# Reading an antibody interface on RegX3

The antibody Fv in this series covered a largely helical face of the sensory transduction protein RegX3 from Bacillota. Lysines and arginines lined this surface around exposed aromatic side chains, with loops and a short strand at its edges.

Target sequence: MKLNEEEKKIFEDFLSFLQLHPELKKWELSSEPVLSLPDLEIDPSQRLVRCNQKEVGLTAKEYSLLCLLTVNNGRVLTYSQIYEKVWGEALTINERGTIGYHVRNLRKKLYSADPHHPFIIESVREVGYRFQTTS

Starting Fv: VH: QVQLVQSGAEVKKPGASVKVSCKASGYTFTDYFINWVRQAPGQGLEWMGWIDPGNGNTDYAQKVQGRVTMTADTSTSTAYMDLRSLRSDDTAVYYCARLLVYPDDEGGEVWGQGTTVTVSS VL: DIVMTQTPLSLSVTPGQPASISCKSSQSLDDPDDDTPLYWYLQKPGQPPQLLIYEVSNRFSGVPDRFSGSGSGTDFTLKISRVEAEDVGIYYCMQDSVYGTTFGQGTKVEIK

Predicted complex (target, then binder):
């Protein structure tokens, strides 16, 4: 990206402002970091997922589910927590079945990319789901 | 209302190919798989495969692997199943379906009306 | 592919009497990391199939409690405690796993 002289000065003033206010989180000018787990890469800036270095095309729901579960790696998320985060504020009487549909399809795609991937999306019966890395 | 409307009946000779269409309406087409299921005369349901319409990912039943291609056109919300090298035992009714989708998830599980494909010499 | 075998293939039942349908898979459907992907469908005459039981034993919303599922490994059973006229149709077991989707042959249930 090329900046003209006016844009360059504005940018430098912005950086100086950030240094004067250390209570603000440091602002990165590059894309957001890639989430990298064993055999799984998620790049939120490109909405790109790779498993075993192969691109995996996900639906909007599958992508949101994968992101939600991986950010909470090792923790059980309840059906209600998952539904509210991925489907929004709408509550249903069958959220377990709805979540299960999209999780099963997500698992099929990850399995197709690598049948031996070193992570699992685990169903915790009567509670919800958990993403775990395995060794 | 969620609907899957399929193309009309086909009569084919062995060795030919057939392409069945499945036009979806009433829901977000790219959020759900389209499954293809067939039923030969007097027999049960046989799953053929699924397609993810948003990105073209597919998975095919082993029995038809190598002879089937499933595609989708998001601009027309239409899924297609192309079965090649037809044999007499491919004679069946072919269904498209949003399989296992629950009612509170954009209208639930929906099946097309079926397309009869007859393969005879 | 996992083969699903149903017995019996046809069942004639007096109204109000119980019915039982067996489904056997060619390999275990148990998965330590997932719910067992075994489902039961009913296809009533002139209607699309409808889900009755998901993941072996869970009744889908709106399904009467006279329907119950059980089993593990390779052996699964659907029971109807009291068959009613509306229960007529063809019942399918189905597995839906990373190995693909397969149906049983179907069991036709009729009223005597």
């Amino acid at each position: 990206m090329k900046l003209n002289e006016e844009e360059k000065k504005i940018f430098e003033d912005f950086l100086s402002f950030l240094q004067l206010h250390p209570e603000l989180k440091k602002w990165e000018l590059s894309s957001e970091p890639v989430l990298s787990l064993p055999d799984l890469e998620i790049d939120p800036s490109q909405r790109l997922v790779r498993c075993n270095q192969k691109e995996v095309g996900l639906t909007a729901k599958e992508y949101s589910l994968l992101c939600l579960l991986t950010v909470n790696n090792g923790r059980v998320l309840t059906y209600s927590q998952i539904y509210e985060k991925v489907w929004g504020e709408a509550l249903t009487i069958n959220e377990r079945g709805t979540i299960g549909y999209h999780v099963r399809n997500l698992r099929k795609k990850l399995y197709s990319a690598d049948p031996h991937h070193p992570f699992i999306i685990e169903s915790v019966r009567e509670v919800g789901y958990r993403f775990q890395t395995t060794s | 209302q969620v609907q899957l409307v399929q193309s009309g009946a086909e009569v084919k000779k062995p060795g030919a190919s057939v392409k069945v269409s499945c036009k979806a309406s009433g829901y977000t087409f790219t959020d759900y798989f389209i499954n293809w299921v067939r039923q030969a005369p007097g027999q049960g349901l046989e799953w053929m495969g699924w397609i993810d319409p948003g990105n073209g990912n597919t998975d095919y039943a082993q029995k038809v692997q190598g002879r089937v291609t499933m595609t989708a056109d998001t601009s027309t919300s239409t899924a297609y199943m192309d079965l090649r090298s037809l044999r007499s035992d491919d004679t069946a009714v072919y269904y498209c379906a949003r399989l296992l989708v629950y009612p509170d998830d954009e209208g639930g599980e929906v099946w097309g009306q079926g397309t009869t494909v007859t393969v005879s010499s | 592919d996992i083969v699903m075998t149903q017995t019996p293939l046809s069942l004639s039942v007096t109204p109000g009497q119980p019915a039982s349908i067996s489904c056997k898979s060619s390999q275990s459907l148990d998965d330590p990391d997932d719910d067992t992907p075994l489902y039961w469908y009913l296809q009533k005459p002139g209607q699309p199939p409808q889900l009755l039981i998901y993941e072996v034993s869970n009744r889908f919303s709106g399904v009467p409690d006279r329907f119950s599922g059980s089993g593990s490994g390779t052996d699964f059973t659907l029971k109807i405690s009291r068959v009613e006229a509306e229960d007529v149709g063809i019942y399918y077991c189905m597995q839906d796993s990373v190995y693909g989707t397969t149906f049983g042959q179907g069991t036709k249930v009729e009223i005597k």

Numbering is sequential along each chain. The prefixes H: and L: mark the binder's heavy and light chains, and unprefixed residues belong to the target. All structures were predicted, and every change in binding was a model's assessment of them rather than a measurement.

At the start, the light chain set acidic side chains against Arg96, Arg104, Arg107, Lys108 and Arg125, while the heavy chain covered Tyr101, His102 and Lys109. Each round tested a mutation against the baseline, the best design up to that point.

## 1. L:D34E

Predicted affinity fell with L:D34E in CDR-L1. The glutamate kept the salt bridge and packing with Arg107, but the residue's backbone hydrogen bond to Arg125 disappeared. Since the charge was unchanged, the longer side chain may have altered how the loop sat.

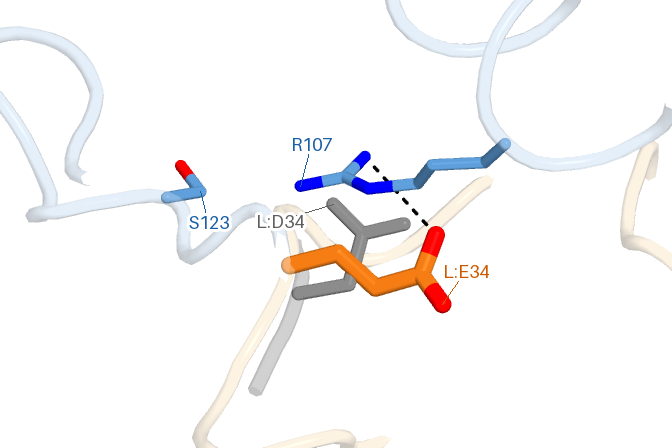
L:D34E beside Arg107 and Ser123, with the old side chain gray, the new one orange and target residues blue. Each close-up shows one of several predicted models, with close polar atoms joined by dashes; the description keeps to bonds found in a majority of the models.

## 2. H:L99Y

H:L99Y in CDR-H3 was far inferior by the score. The leucine had only grazed Tyr101, and the tyrosine variant could not be placed reliably on the target. The ring may have been too bulky, but there were no dependable contacts to confirm this.

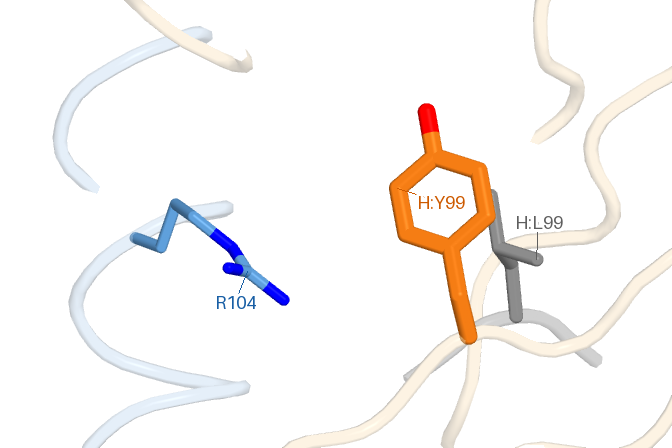
H:L99Y shown with Arg104.

## 3. H:Y32F

H:Y32F in CDR-H1 left predicted affinity about level, so the starting design remained the baseline. Phenylalanine lay against Tyr101 and His102 as tyrosine had, suggesting that the hydroxyl contributed little. Elsewhere, H:Asn57 lost its hydrogen bond to the Gly57 backbone without evident cost.

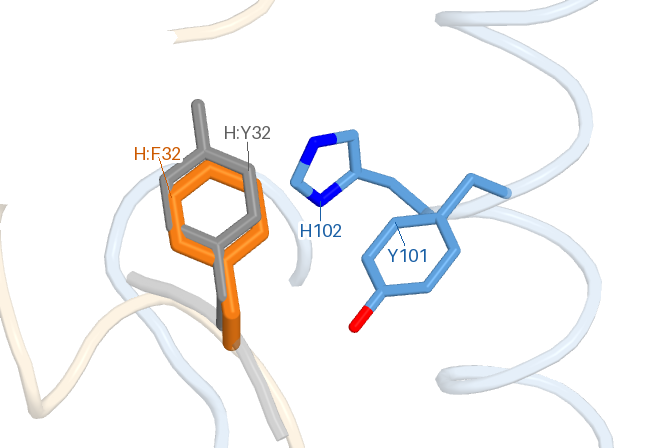
H:Y32F beside Tyr101 and His102.

## 4. L:T36A

With L:T36A in CDR-L1, predicted affinity decreased. Threonine had merely brushed Arg125, and alanine made no consistent target contact. Nearby, L:Asp34 traded its backbone hydrogen bond to Arg125 for contacts with Ser123, so the threonine may have helped position the loop.

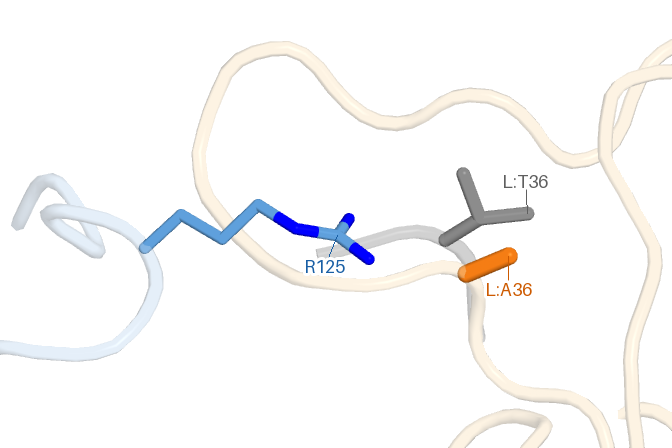
L:T36A shown with Arg125.

## 5. L:D33Y

Predicted affinity rose with L:D33Y in CDR-L1, and this variant became the baseline. The aspartate had sat close to the similarly charged Glu122 on the target's strand. Tyrosine packed against both Ile120 and Glu122 and preserved the backbone-to-backbone hydrogen bond with Ser123. The gain plausibly came from replacing a repelled charge with a broad packing surface.

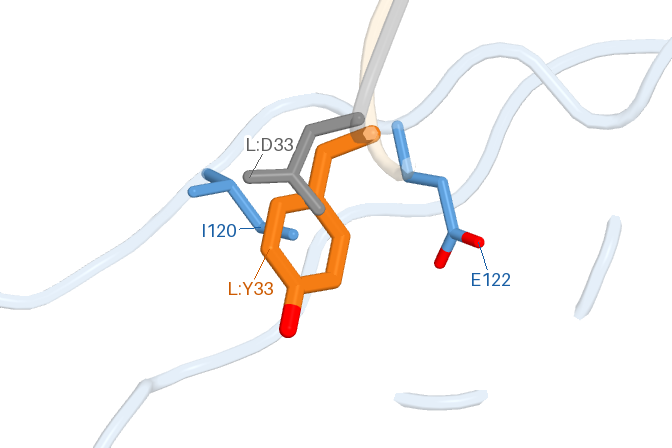
L:D33Y beside Ile120 and Glu122.

## 6. H:L100I

H:L100I in CDR-H3 was roughly equivalent by the score and was not kept. Both isomers made only glancing contact with Tyr101 and Arg104, so moving the side chain's branch apparently had little to disturb.

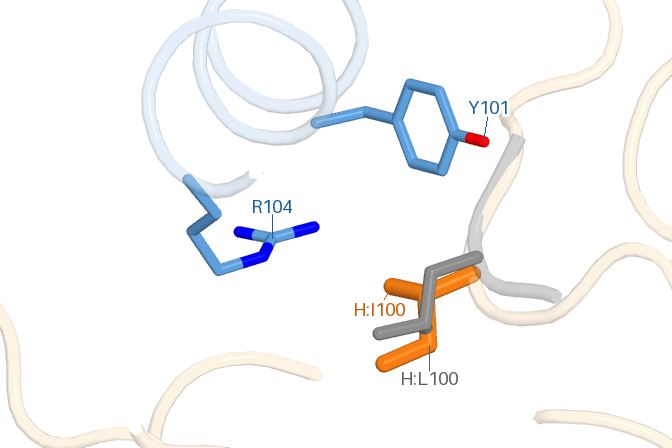
H:L100I shown with Tyr101 and Arg104.

## 7. H:D31T

After H:D31T in CDR-H1, predicted affinity fell. Aspartate had scarcely reached Thr59 and Ala60, whereas threonine, in a shifted binding pose, rested on Gly57 and Leu58 and hydrogen-bonded through its backbone to Lys109. H:Tyr32 and H:Phe33 found new partners but lost their contacts with Tyr101, which probably outweighed the gains.

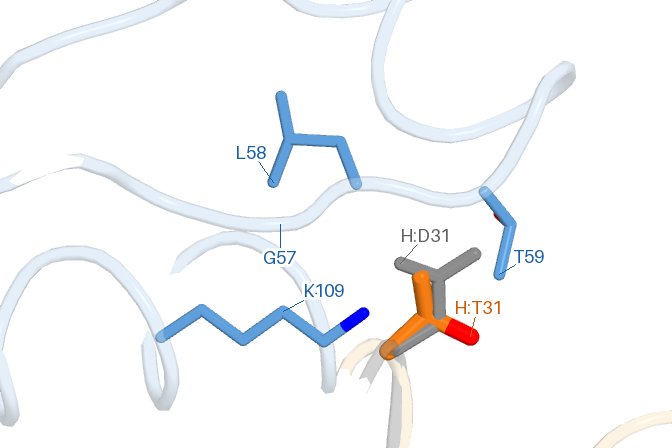
H:D31T with Gly57, Leu58, Thr59 and Lys109, the old binder overlaid on the new pose.

## 8. L:Y33F

Predicted affinity held about steady with L:Y33F, and tyrosine stayed in the baseline. Phenylalanine retained the Ile120 packing and the backbone bond with Ser123 but no longer lay against Glu122. This suggested that neither the hydroxyl nor the Glu122 packing was essential to the earlier gain.

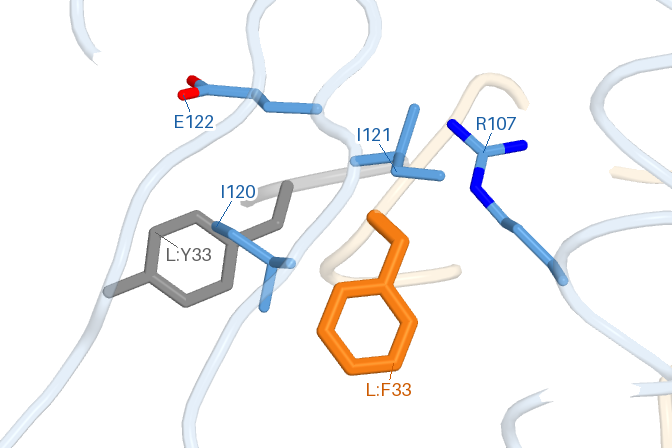
L:Y33F among Arg107, Ile120, Ile121 and Glu122.

## 9. H:Y102T

H:Y102T in CDR-H3 made little difference to predicted affinity and was set aside. Threonine kept the packing against Gly97 and Thr98 and added a hydrogen bond to Thr98. Meanwhile, H:Asp104 lost its own bond to Thr98, so the changes may have cancelled.

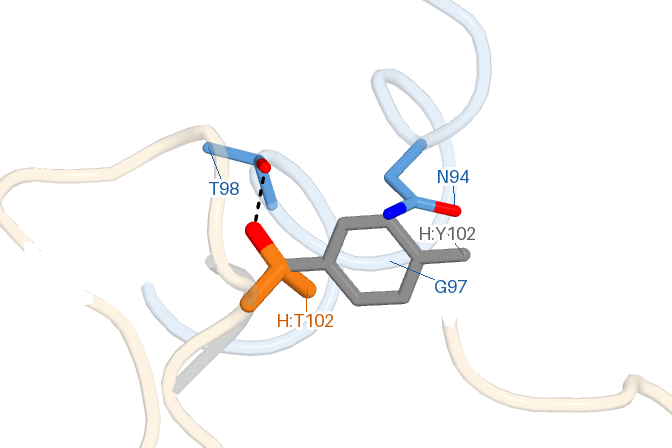
H:Y102T beside Asn94, Gly97 and Thr98.

## 10. H:Y102L

H:Y102L was comparable to the baseline by the score, and tyrosine was retained. Leucine touched Asn94 and Gly97 instead of Gly97 and Thr98. With aromatic, small polar and aliphatic residues faring alike, this position appeared permissive.

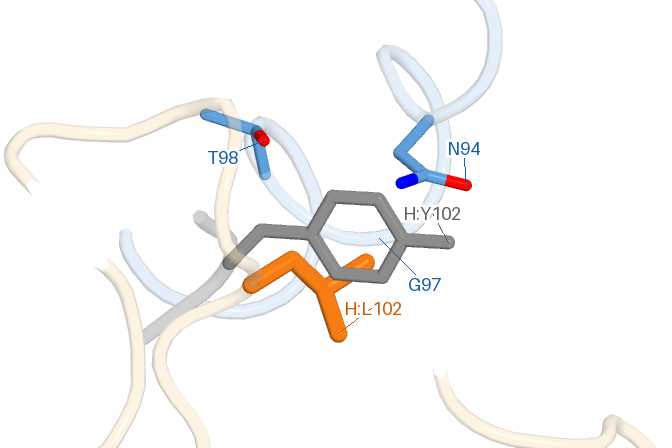
H:Y102L beside Asn94, Gly97 and Thr98.

## 11. H:L99F

Predicted affinity decreased with H:L99F. Like leucine, phenylalanine hardly met Tyr101, but further along CDR-H3, H:Val101 lost its packing on Tyr101 and H:Asp104 its hydrogen bonds to Thr92 and Thr98. Together with round 2, this suggested that a ring here disturbed the loop's shape.

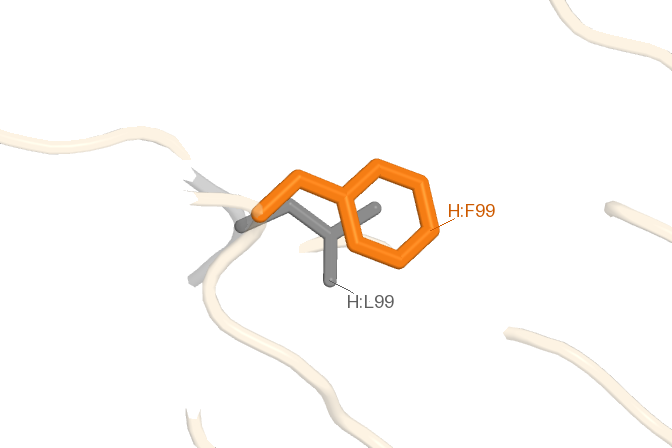
H:L99F, with no target residue near enough to be drawn.

## 12. L:Y99K

L:Y99K in CDR-L3 was superior by the score and joined L:D33Y in the baseline. Both side chains packed against Tyr111, so the contacts did not explain the gain. Lysine's long hydrocarbon stem can lie along an aromatic ring, which may be how the contact survived.

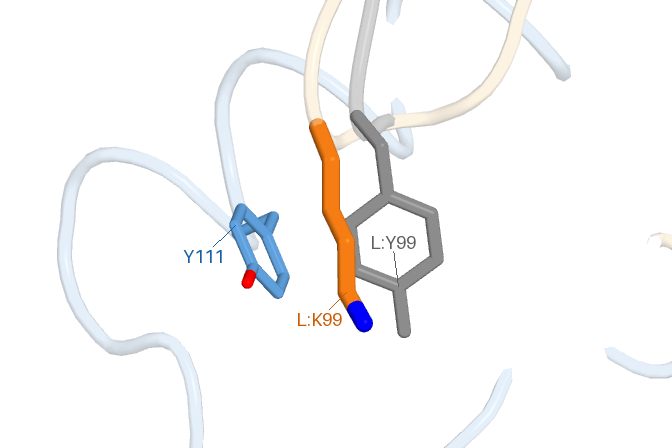
L:Y99K beside Tyr111.

## 13. L:Y33H

L:Y33H proved inferior by the score. Histidine kept the tyrosine's contacts and added a hydrogen bond to Glu122, but the H:Asp31 salt bridge with Lys61 and the H:Asp104 bond to the Asn94 backbone were lost. The site seemed to prefer the larger, less polar rings of tyrosine and phenylalanine.

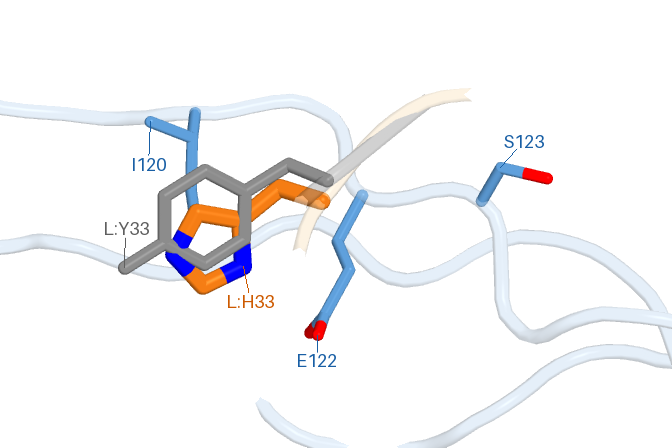
L:Y33H with Ile120, Glu122 and Ser123.

## 14. H:Y32V

With H:Y32V, predicted affinity fell. Tyrosine had spanned Tyr101 and His102, while valine only skimmed Tyr101. The neighbouring H:Asp31 also lost its salt bridge, and H:Asp104 its hold on Asn94. Because phenylalanine had been tolerated, the reach of an aromatic ring probably mattered here.

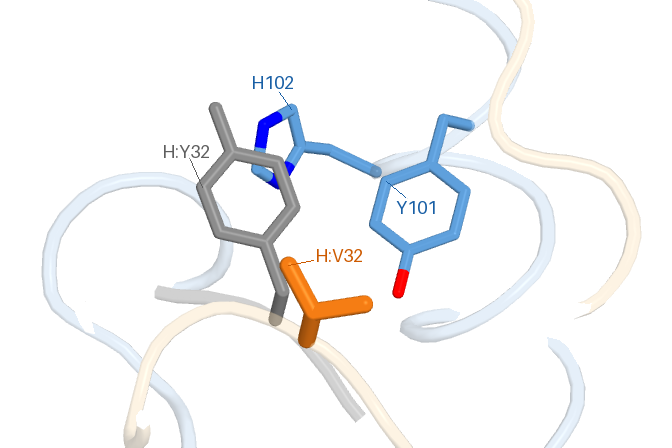
H:Y32V beside Tyr101 and His102.

## 15. H:F33S

Predicted affinity increased with H:F33S in CDR-H1, and the mutation entered the baseline. Serine kept the backbone hydrogen bond to Tyr101 but gave up the ring's packing on Asn105 and Lys109, while H:Tyr32 lost its packing on His102.

The contacts of CDR-H2 also rearranged. H:Trp50 came against Lys109, H:Asp52 moved its packing from Lys109 to Thr59, and H:Asn55 switched its hydrogen bond from the backbone of Gly57 to that of Leu58. The smaller residue may have let this adjacent loop settle more favourably.

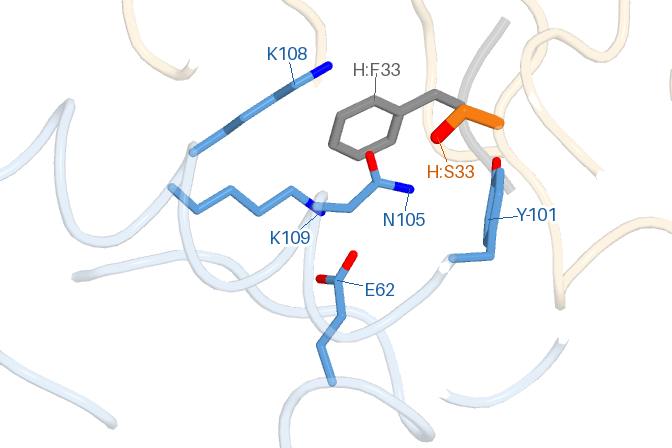
H:F33S with Glu62, Tyr101, Asn105, Lys108 and Lys109.

## 16. H:L100Y

H:L100Y brought a decrease in predicted affinity. In this baseline, the leucine's backbone hydrogen-bonded to Arg104. Tyrosine exchanged that for a bond to Thr98 and packing on Thr98 and Tyr101, while H:Val101 lost its packing on Tyr101 and H:Tyr102 its packing on Arg104. Unlike isoleucine, the ring apparently displaced useful neighbouring contacts.

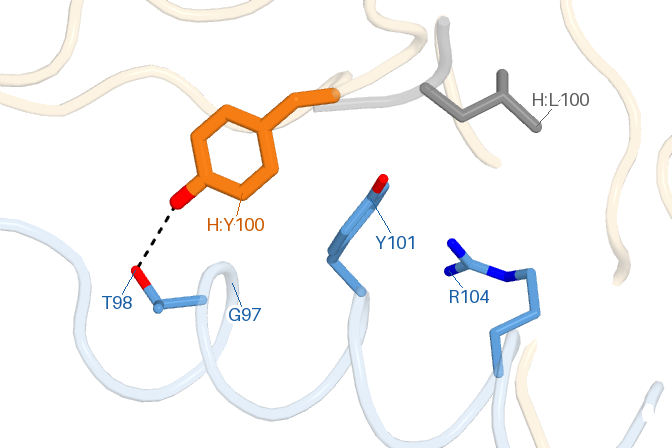
H:L100Y among Gly97, Thr98, Tyr101 and Arg104.

## 17. H:V101Y

Predicted affinity was essentially unchanged by H:V101Y in CDR-H3, so valine stayed. The new ring maintained contact with the target's Tyr101 and added packing and a hydrogen bond with Thr98. The contacts did not reveal why these additions brought no benefit.

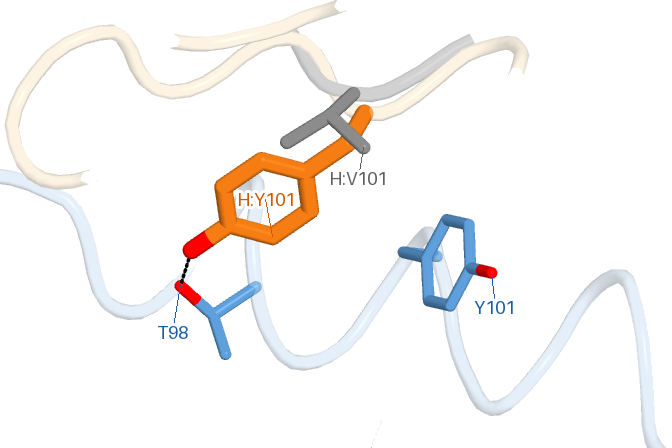
H:V101Y beside the target's Thr98 and Tyr101.

## The resulting design and the target's preferences

The best design combined L:D33Y, L:Y99K and H:F33S. It was far superior to the start by the score, and its interface was predicted with confidence.

Final Fv: VH: QVQLVQSGAEVKKPGASVKVSCKASGYTFTDYSINWVRQAPGQGLEWMGWIDPGNGNTDYAQKVQGRVTMTADTSTSTAYMDLRSLRSDDTAVYYCARLLVYPDDEGGEVWGQGTTVTVSS VL: DIVMTQTPLSLSVTPGQPASISCKSSQSLDDPYDDTPLYWYLQKPGQPPQLLIYEVSNRFSGVPDRFSGSGSGTDFTLKISRVEAEDVGIYYCMQDSVKGTTFGQGTKVEIK

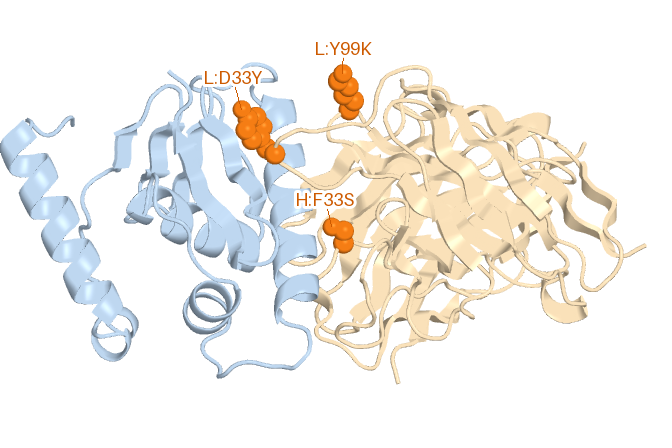
The whole final complex, with the target pale blue, the binder pale orange and side chains that differ from the start as orange spheres.

The predictions favoured a binder that met this basic surface with acidic side chains. In the final model, salt bridges joined H:Asp31 to Lys61, H:Asp52 to Lys109, L:Asp34 to Arg107, L:Asp35 to Arg125, L:Glu55 to Arg104 and L:Asp96 to Lys108. Only H:31 and L:34 among these were varied, and aspartate was preferred at both. Beside Ile120 and the acidic Glu122, however, L:33 did best with tyrosine or phenylalanine.

Around Tyr101, the predictions favoured an aromatic ring at H:32, a small serine at H:33, leucine at H:99 and leucine or isoleucine at H:100. Lysine was preferred to tyrosine at L:99, against Tyr111, while H:101 and H:102 tolerated the alternatives tried.

The computed results argued against aspartate or histidine at L:33, rings at H:99 or H:100, and trimming H:Tyr32 to valine or L:Thr36 to alanine. New contacts at a mutated residue were a poor guide on their own, because they often came with losses elsewhere in the interface.